# Mutating a minibinder against an Escherichia coli fimbrial chaperone

An exposed β-strand poses a double chemical problem: its backbone needs hydrogen-bond partners, while its nonpolar side chains need shelter from water. The site on this fimbrial biogenesis chaperone from Escherichia coli presented such a strand, with charged residues nearby. All structures and outcomes here came from computational prediction and were not tested experimentally.

Target sequence: MINNFTEVKVKKKEKLKVVSIFVFCIVTPSFANEKLEIKAKEFSLKLDRSRLIFNENSRGALLTVENSHEYPILVQTRIIDEDRKGKSESLIATPPLFKLNEGEKSKIRIYKKYISNLPMDRETLFWTCTKGIPPTEKDLWAVENAENIEAKKSSLGVNLAVENCIKVFYRPKGIPSVRFDSGKDLVWSIKGDKIKVYNKTPNYMNFKELTIGNRNIENPAYVPPFSERFFDIKIIEGENINWTVITDFGGASQIHHERIK

Starting binder, 80 residues: MEELKKKITPDGGHTNKFIHEDPNRRFELSINPRLPYGKGETEEEKKRKEEEMFEEVEEVVEEVLEKIKERIREEREKEE

Modelled complex:
Amino acid sequence: MINNFTEVKVKKKEKLKVVSIFVFCIVTPSFANEKLEIKAKEFSLKLDRSRLIFNENSRGALLTVENSHEYPILVQTRIIDEDRKGKSESLIATPPLFKLNEGEKSKIRIYKKYISNLPMDRETLFWTCTKGIPPTEKDLWAVENAENIEAKKSSLGVNLAVENCIKVFYRPKGIPSVRFDSGKDLVWSIKGDKIKVYNKTPNYMNFKELTIGNRNIENPAYVPPFSERFFDIKIIEGENINWTVITDFGGASQIHHERIK
Amino acid sequence: MEELKKKITPDGGHTNKFIHEDPNRRFELSINPRLPYGKGETEEEKKRKEEEMFEEVEEVVEEVLEKIKERIREEREKEE
């Protein structure tokens, strides 16, 4: 179930249908008499939530990050706009860069920076991206290579830096929360050769599940406030549409149902 | 998915970086192969070591990419 980076050490050509702890241990190169040492580290972080709600009247949003590895990780955080093309001018994450030692947790706080141009009648979507990176690439490289140079053996260093981006919903005063009963205000219709959904609410409606007929839509994404979206799938009039949306706390709403008209 | 780039130097370790990106995640894979050559090795022996290391790098990259895809699927299901 848990896939971690150390499983990369599994011997390449002797893949059995069952990956076991036995293969994971030490099936290193016995052919060609080469002593290949593979050193793998993953620089990933655990986050305490899948989204952030930034209410306008609050001091900010708070994200907890954890380093559950046995080595330090540098944490780099940035806020980007909905289209993911650029750094946000509206919100700021602090601290933007810090070291997180073995087993430590720390908090990242999202503050307002420049919000005067944001609409007041609907949510605005941003992304907070948190990247785990090695403390210094040069230091890691130099230490590993010094050992291998002295031993005159081949080695393969494998470092995986992982950046996780989660949504931040900036919510002006008076905009409702997304709750268990949310998502009912999506309006479905046929437009040309496509199925259209319109979101008549001021909230982003993020699908948890979406089924059209008996077809489950993978990665159904979301519908922005007061916006429409199209699905290019075969239209069968009279079929049912079933969906749930993701609530403020990351769970699923109740199931909503509508027939295609 | 980004195109993978690999580079192995004949005289020592070198960093190769590969990027894989999914909607909510970016993965940067850094591969640092190290091939110390012994004094007196022929050009053919060096070439064979380089080819063997390149094969190892290819397999590691493929395995890592498959595990990344699997982890993304599992974590999406787990958020439910």

The starting binder paired its third strand with the target strand running from Ser155 to Cys165 and laid a helix alongside. It served as the first lead.

## 1. Arg25Met and Glu80Gln

The effect of Arg25Met and Glu80Gln on predicted target engagement was an improvement over the starting binder. On the third strand, Arg25 had hydrogen-bonded to target Asn164, whereas methionine only brushed it. Terminal Gln80 remained peripheral. As the pose shifted, helix residue Glu75 took up bonding to Asn164 and Val64 met target Leu160, although Ile31 lost its packing. Neither mutation could be credited alone, and both were carried forward.

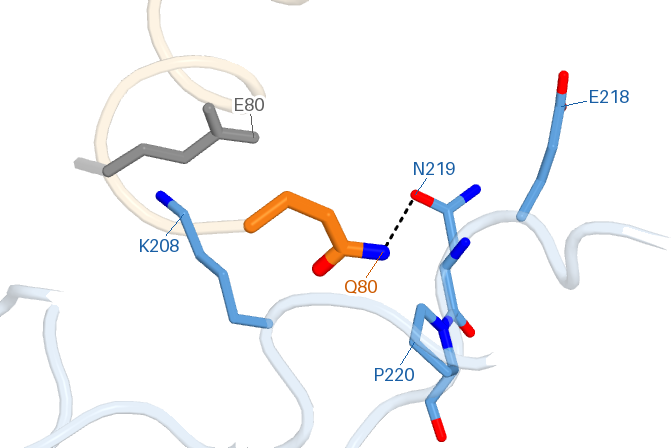
Glu80Gln near target Lys208, Asn219 and Pro220, with the old binder overlaid on the new pose, the old side chain gray, the new one orange and target residues blue. Each close-up shows one of several predicted models, with close polar atoms joined by dashes; the text follows the consensus of the predictions, so the two can differ.

## 2. Pro36Asn and Val64Ile

Pro36Asn with Val64Ile left predicted affinity about where it was. Loop residue Asn36 hydrogen-bonded to the backbone of target Lys152 and, through its own backbone, to Ser154. Proline could donate neither bond, yet adding them brought no evident benefit. Ile64 rested against target Leu160 as valine had. The current lead stayed.

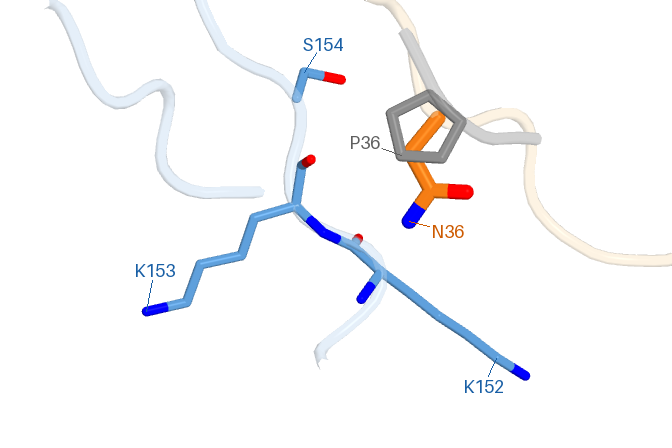
Pro36Asn beside target Lys152, Lys153 and Ser154.

## 3. Pro36Asn and Glu63Gln

The binder with Pro36Asn and Glu63Gln was expected to bind about as avidly as the current lead. Asn36 again bonded to target Ser154, this time without the Lys152 hydrogen bond. Helix position 63 made no lasting contact as either acid or amide. The pair was set aside.

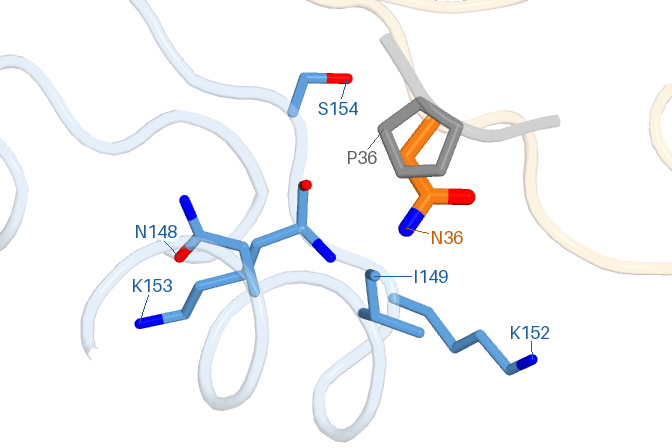
Pro36Asn among target Ile149, Lys152, Lys153 and Ser154.

## 4. Pro23Glu and Leu65Lys

Pro23Glu and Leu65Lys made little difference to predicted binding. Loop position 23 held target Arg84 through its backbone, which glutamate could do as well as proline. Helix position 65 stayed clear of the target. Neither mutation was kept.

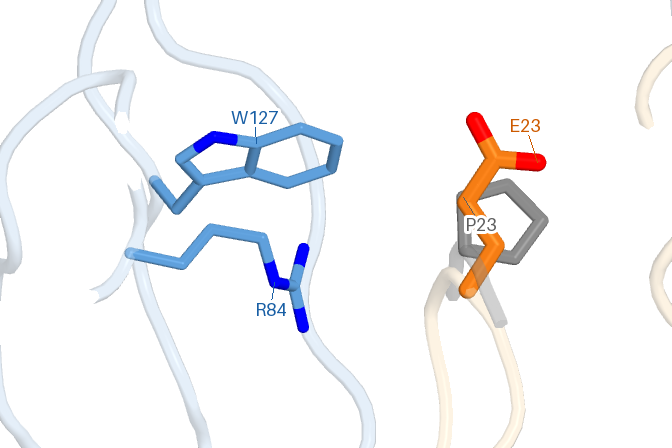
Pro23Glu near target Arg84 and Trp127.

## 5. Glu56Ala and Glu66Met

With Glu56Ala and Glu66Met, modelled target engagement was comparable to that of the current lead. Alanine gave up most of Glu56's packing against target Leu36, suggesting that this helix contact contributed little. Position 66 had no stable partner before or after. The current lead stood.

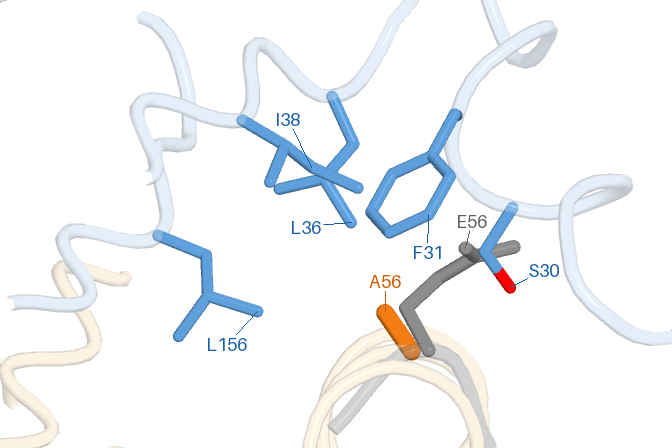
Glu56Ala near target Phe31, Leu36 and Leu156.

## 6. Ser30Glu, Pro33Ser, Pro36Asn and Glu63Gln

Ser30Glu, Pro33Ser, Pro36Asn and Glu63Gln together improved predicted affinity. Glu30 kept the backbone pairing with target Asn159, despite approaching the like-charged Glu137. Ser33 loosened the contact with target Leu156, Asn36 bonded to target Lys152 and Ser154, and Gln63 grazed target Val19 and Ile26. The helix exchanged contacts with target Leu36 and Leu156 for one between binder Glu52 and target Phe31.

Since the last two mutations had been neutral in design 3, the gain probably required one or both strand mutations. Removing proline may have relaxed the strand. This design became the current lead.

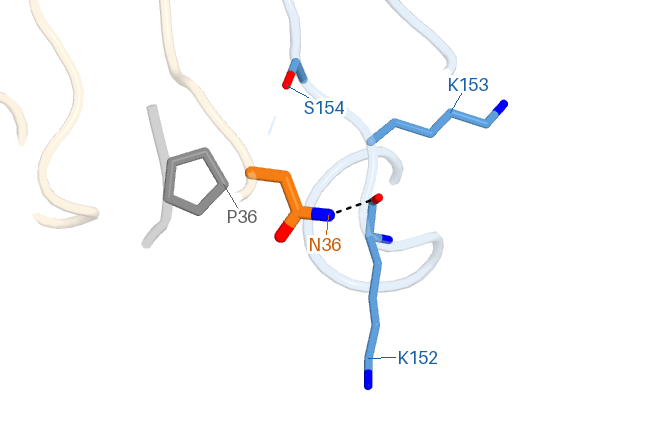
Pro36Asn against target Lys152, Lys153 and Ser154.

## 7. Phe27Gly and Glu79Leu

The binder with Phe27Gly and Glu79Leu was expected to bind far less avidly than the current lead. Phe27 had covered target Leu160 and Val162. Glycine removed that nonpolar cover and made the strand more flexible, plausibly explaining why the binder adopted another pose. Leu79 gained a backbone hydrogen bond to target Lys208, but the pair was rejected.

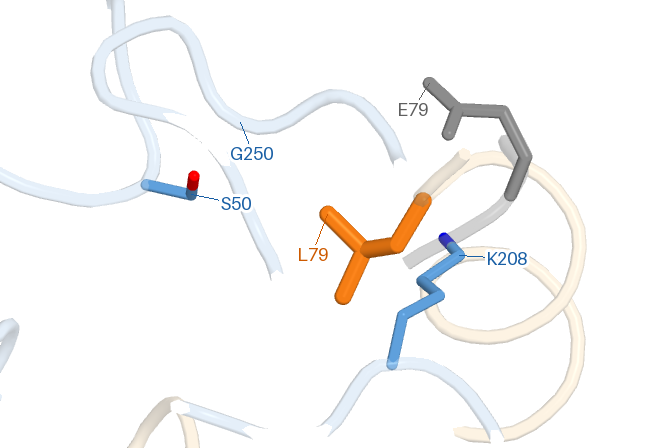
Glu79Leu near target Ser50, Lys208 and Gly250, with the old binder overlaid on the new pose.

## 8. Asp11Tyr, Phe27Tyr, Glu50Asp and Arg76Leu

Asp11Tyr, Phe27Tyr, Glu50Asp and Arg76Leu made predicted binding weaker. In a different pose, Tyr27 retained target Val162 but left Leu160 and hydrogen-bonded to Asn164, perhaps because its hydroxyl favored polar surroundings. Loop residue 11 traded a hydrogen bond to target Asn145 for packing around Trp141. Leu76 bonded through its backbone to target Lys208, and Asp50 made no contact. The cause could not be isolated, and all were dropped.

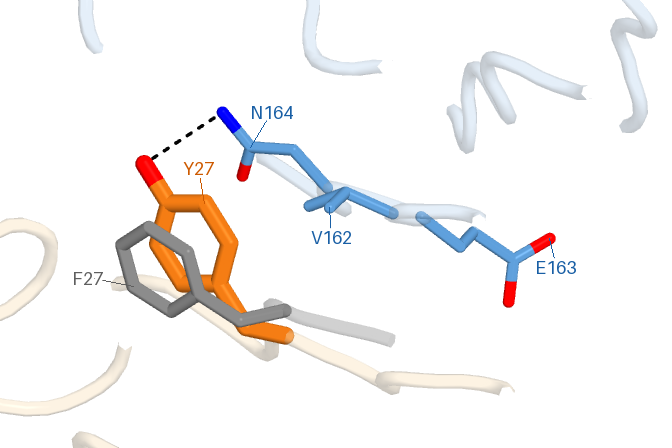
Phe27Tyr beside target Val162, Glu163 and Asn164, with the old binder overlaid on the new pose.

## 9. Asn24His and Phe54Ile

Asn24His and Phe54Ile reduced modelled target engagement. In the loop, His24 preserved the contacts with target Trp127 and Cys165 but lost asparagine's hydrogen bond to Arg84. Position 54 did not touch the target, though replacing its ring could have altered the helix's seating, and binder Glu52 left target Phe31. Neither mutation was retained.

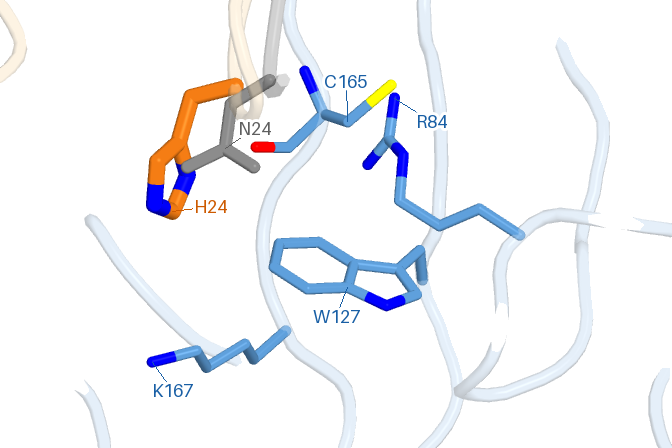
Asn24His among target Arg84, Trp127 and Cys165.

## 10. Glu3Tyr and Ile31Ser

Glu3Tyr with Ile31Ser weakened predicted affinity. Position 3 stayed off the interface, and position 31 touched the target strand only lightly with either residue, so direct contacts explained little. Isoleucine favors β-structure more than serine and may have supported the binder's fold. The pose changed, and the pair was discarded.

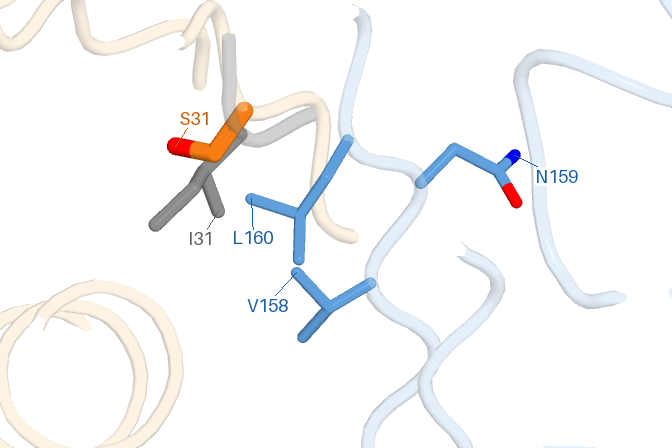
Ile31Ser near target Val158, Asn159 and Leu160, with the old binder overlaid on the new pose.

## 11. Met1Thr, Pro23Ile, Glu30Ser and Val61Trp

The binder with Met1Thr, Pro23Ile, Glu30Ser and Val61Trp was expected to bind less avidly than the current lead. Ser30 removed the like-charge encounter with target Glu137, Ile23 kept the backbone bond to target Arg84, and Thr1 made no contact. However, bulky Trp61 lost valine's packing on target Val8, and binder Asn24 released target Arg84 and Trp127. Those losses may have outweighed any electrostatic relief. The current lead remained.

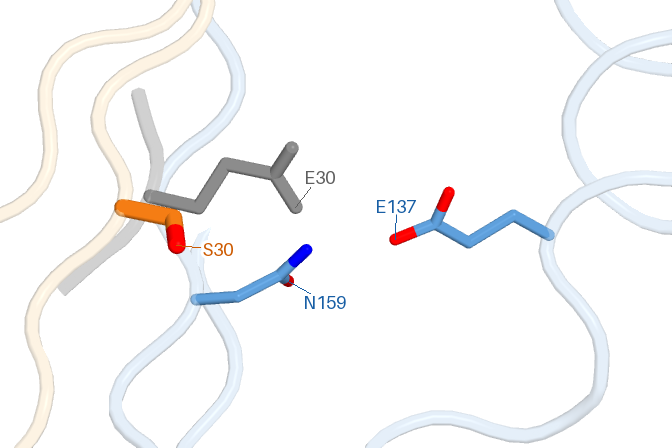
Glu30Ser near target Glu137 and Asn159.

## 12. Phe18Met and Glu52Gly

Phe18Met and Glu52Gly made modelled binding weaker. Glycine erased Glu52's packing on target Phe31, along with an unfavorable approach to target Glu34, and may have destabilized the helix. Position 18, on the second strand, did not contact the target but could have mattered to folding. The binder settled into another pose, and the mutations were dropped.

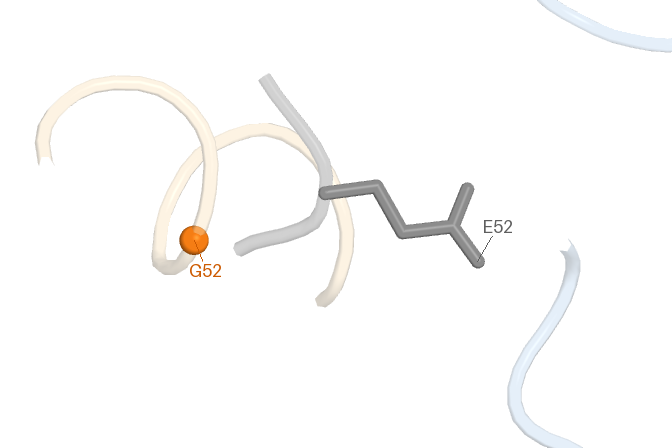
Glu52Gly, with the old binder overlaid on the new pose and no target residue close enough to draw.

## 13. Val61Leu and Leu65Ile

For Val61Leu and Leu65Ile, predicted target engagement was comparable to that of the current lead. Position 61 moved from target Val8 to Phe5, and Ile65 gained packing against target Phe5 and Thr6. These conservative helix mutations apparently rearranged nonpolar contacts without net benefit and were not adopted.

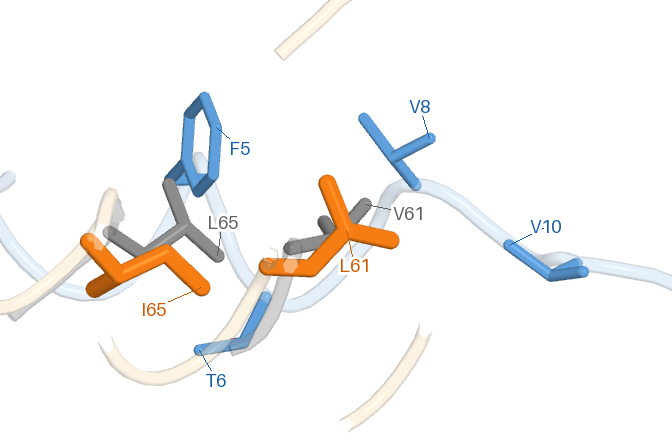
Val61Leu and Leu65Ile near target Phe5, Thr6 and Val8.

## 14. Lys17Glu and Phe27Leu

Lys17Glu with Phe27Leu sharply weakened predicted affinity. Leucine still reached target Val162 but no longer covered Leu160, suggesting that hydrophobicity alone could not replace the broad phenyl ring. Position 17 had no lasting target contact, although its charge reversal could have contributed. The current lead was kept.

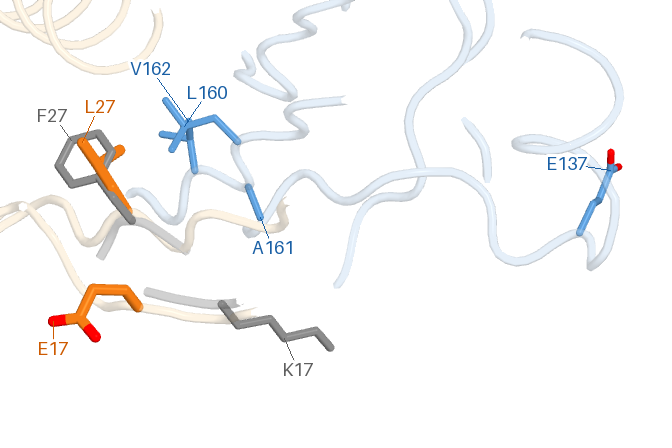
Phe27Leu and Lys17Glu with target Glu137, Leu160 and Val162.

## 15. Leu35Val and Glu56Val

The binder with Leu35Val and Glu56Val was expected to bind more avidly than the current lead. Loop residue 35, previously just skimming target Ser154, now packed against target Phe31. Val56 touched both that ring and target Pro29, replacing a carboxylate with nonpolar surface that alanine had been too small to supply. Binder Arg34 and Glu52 also gained hydrogen bonds, to target Ser155 and the Ala32 backbone respectively. The valines plausibly worked together, and both were retained.

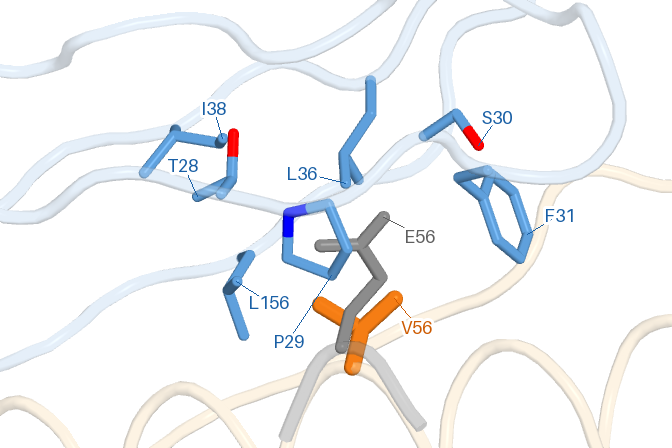
Glu56Val near target Pro29, Phe31 and Leu36.

## What the predictions favored

The best design overall was design 15, combining the mutations of designs 1, 6 and 15. Its interface was modelled with confidence, and its predicted binding far exceeded that of the starting binder.

Final binder: MEELKKKITPDGGHTNKFIHEDPNMRFELEINSRVNYGKGETEEEKKRKEEEMFEVVEEVVEQVLEKIKERIREEREKEQ

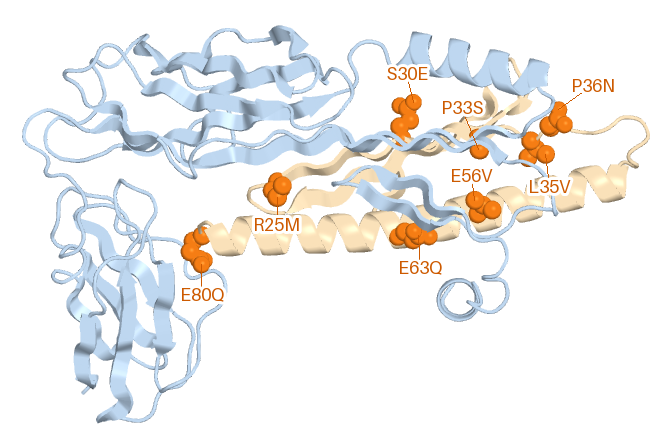
The final complex, with the target pale blue, the binder pale orange and side chains that differ from the start as orange spheres.

The predictions favored continuous backbone pairing from binder positions 24 to 34, with Phe27 over target Leu160 and Val162. Every design replacing that phenylalanine fared worse, though each carried other mutations. Polar support came from Asn24 at target Arg84, Glu28 at target Lys131 and Arg34 at target Ser155.

Beside the strand, the models favored compact nonpolar residues at binder positions 35 and 56 around target Phe31, joined by Glu52 and Met53. Aliphatic residues at 60, 64 and 68 covered target Val158 and Leu160.

The accompanying results argued, less conclusively, against glycine in the pairing strand or helix, serine at position 31 and tryptophan at 61. Extra hydrogen bonds or nonpolar contacts did not by themselves ensure better predicted binding.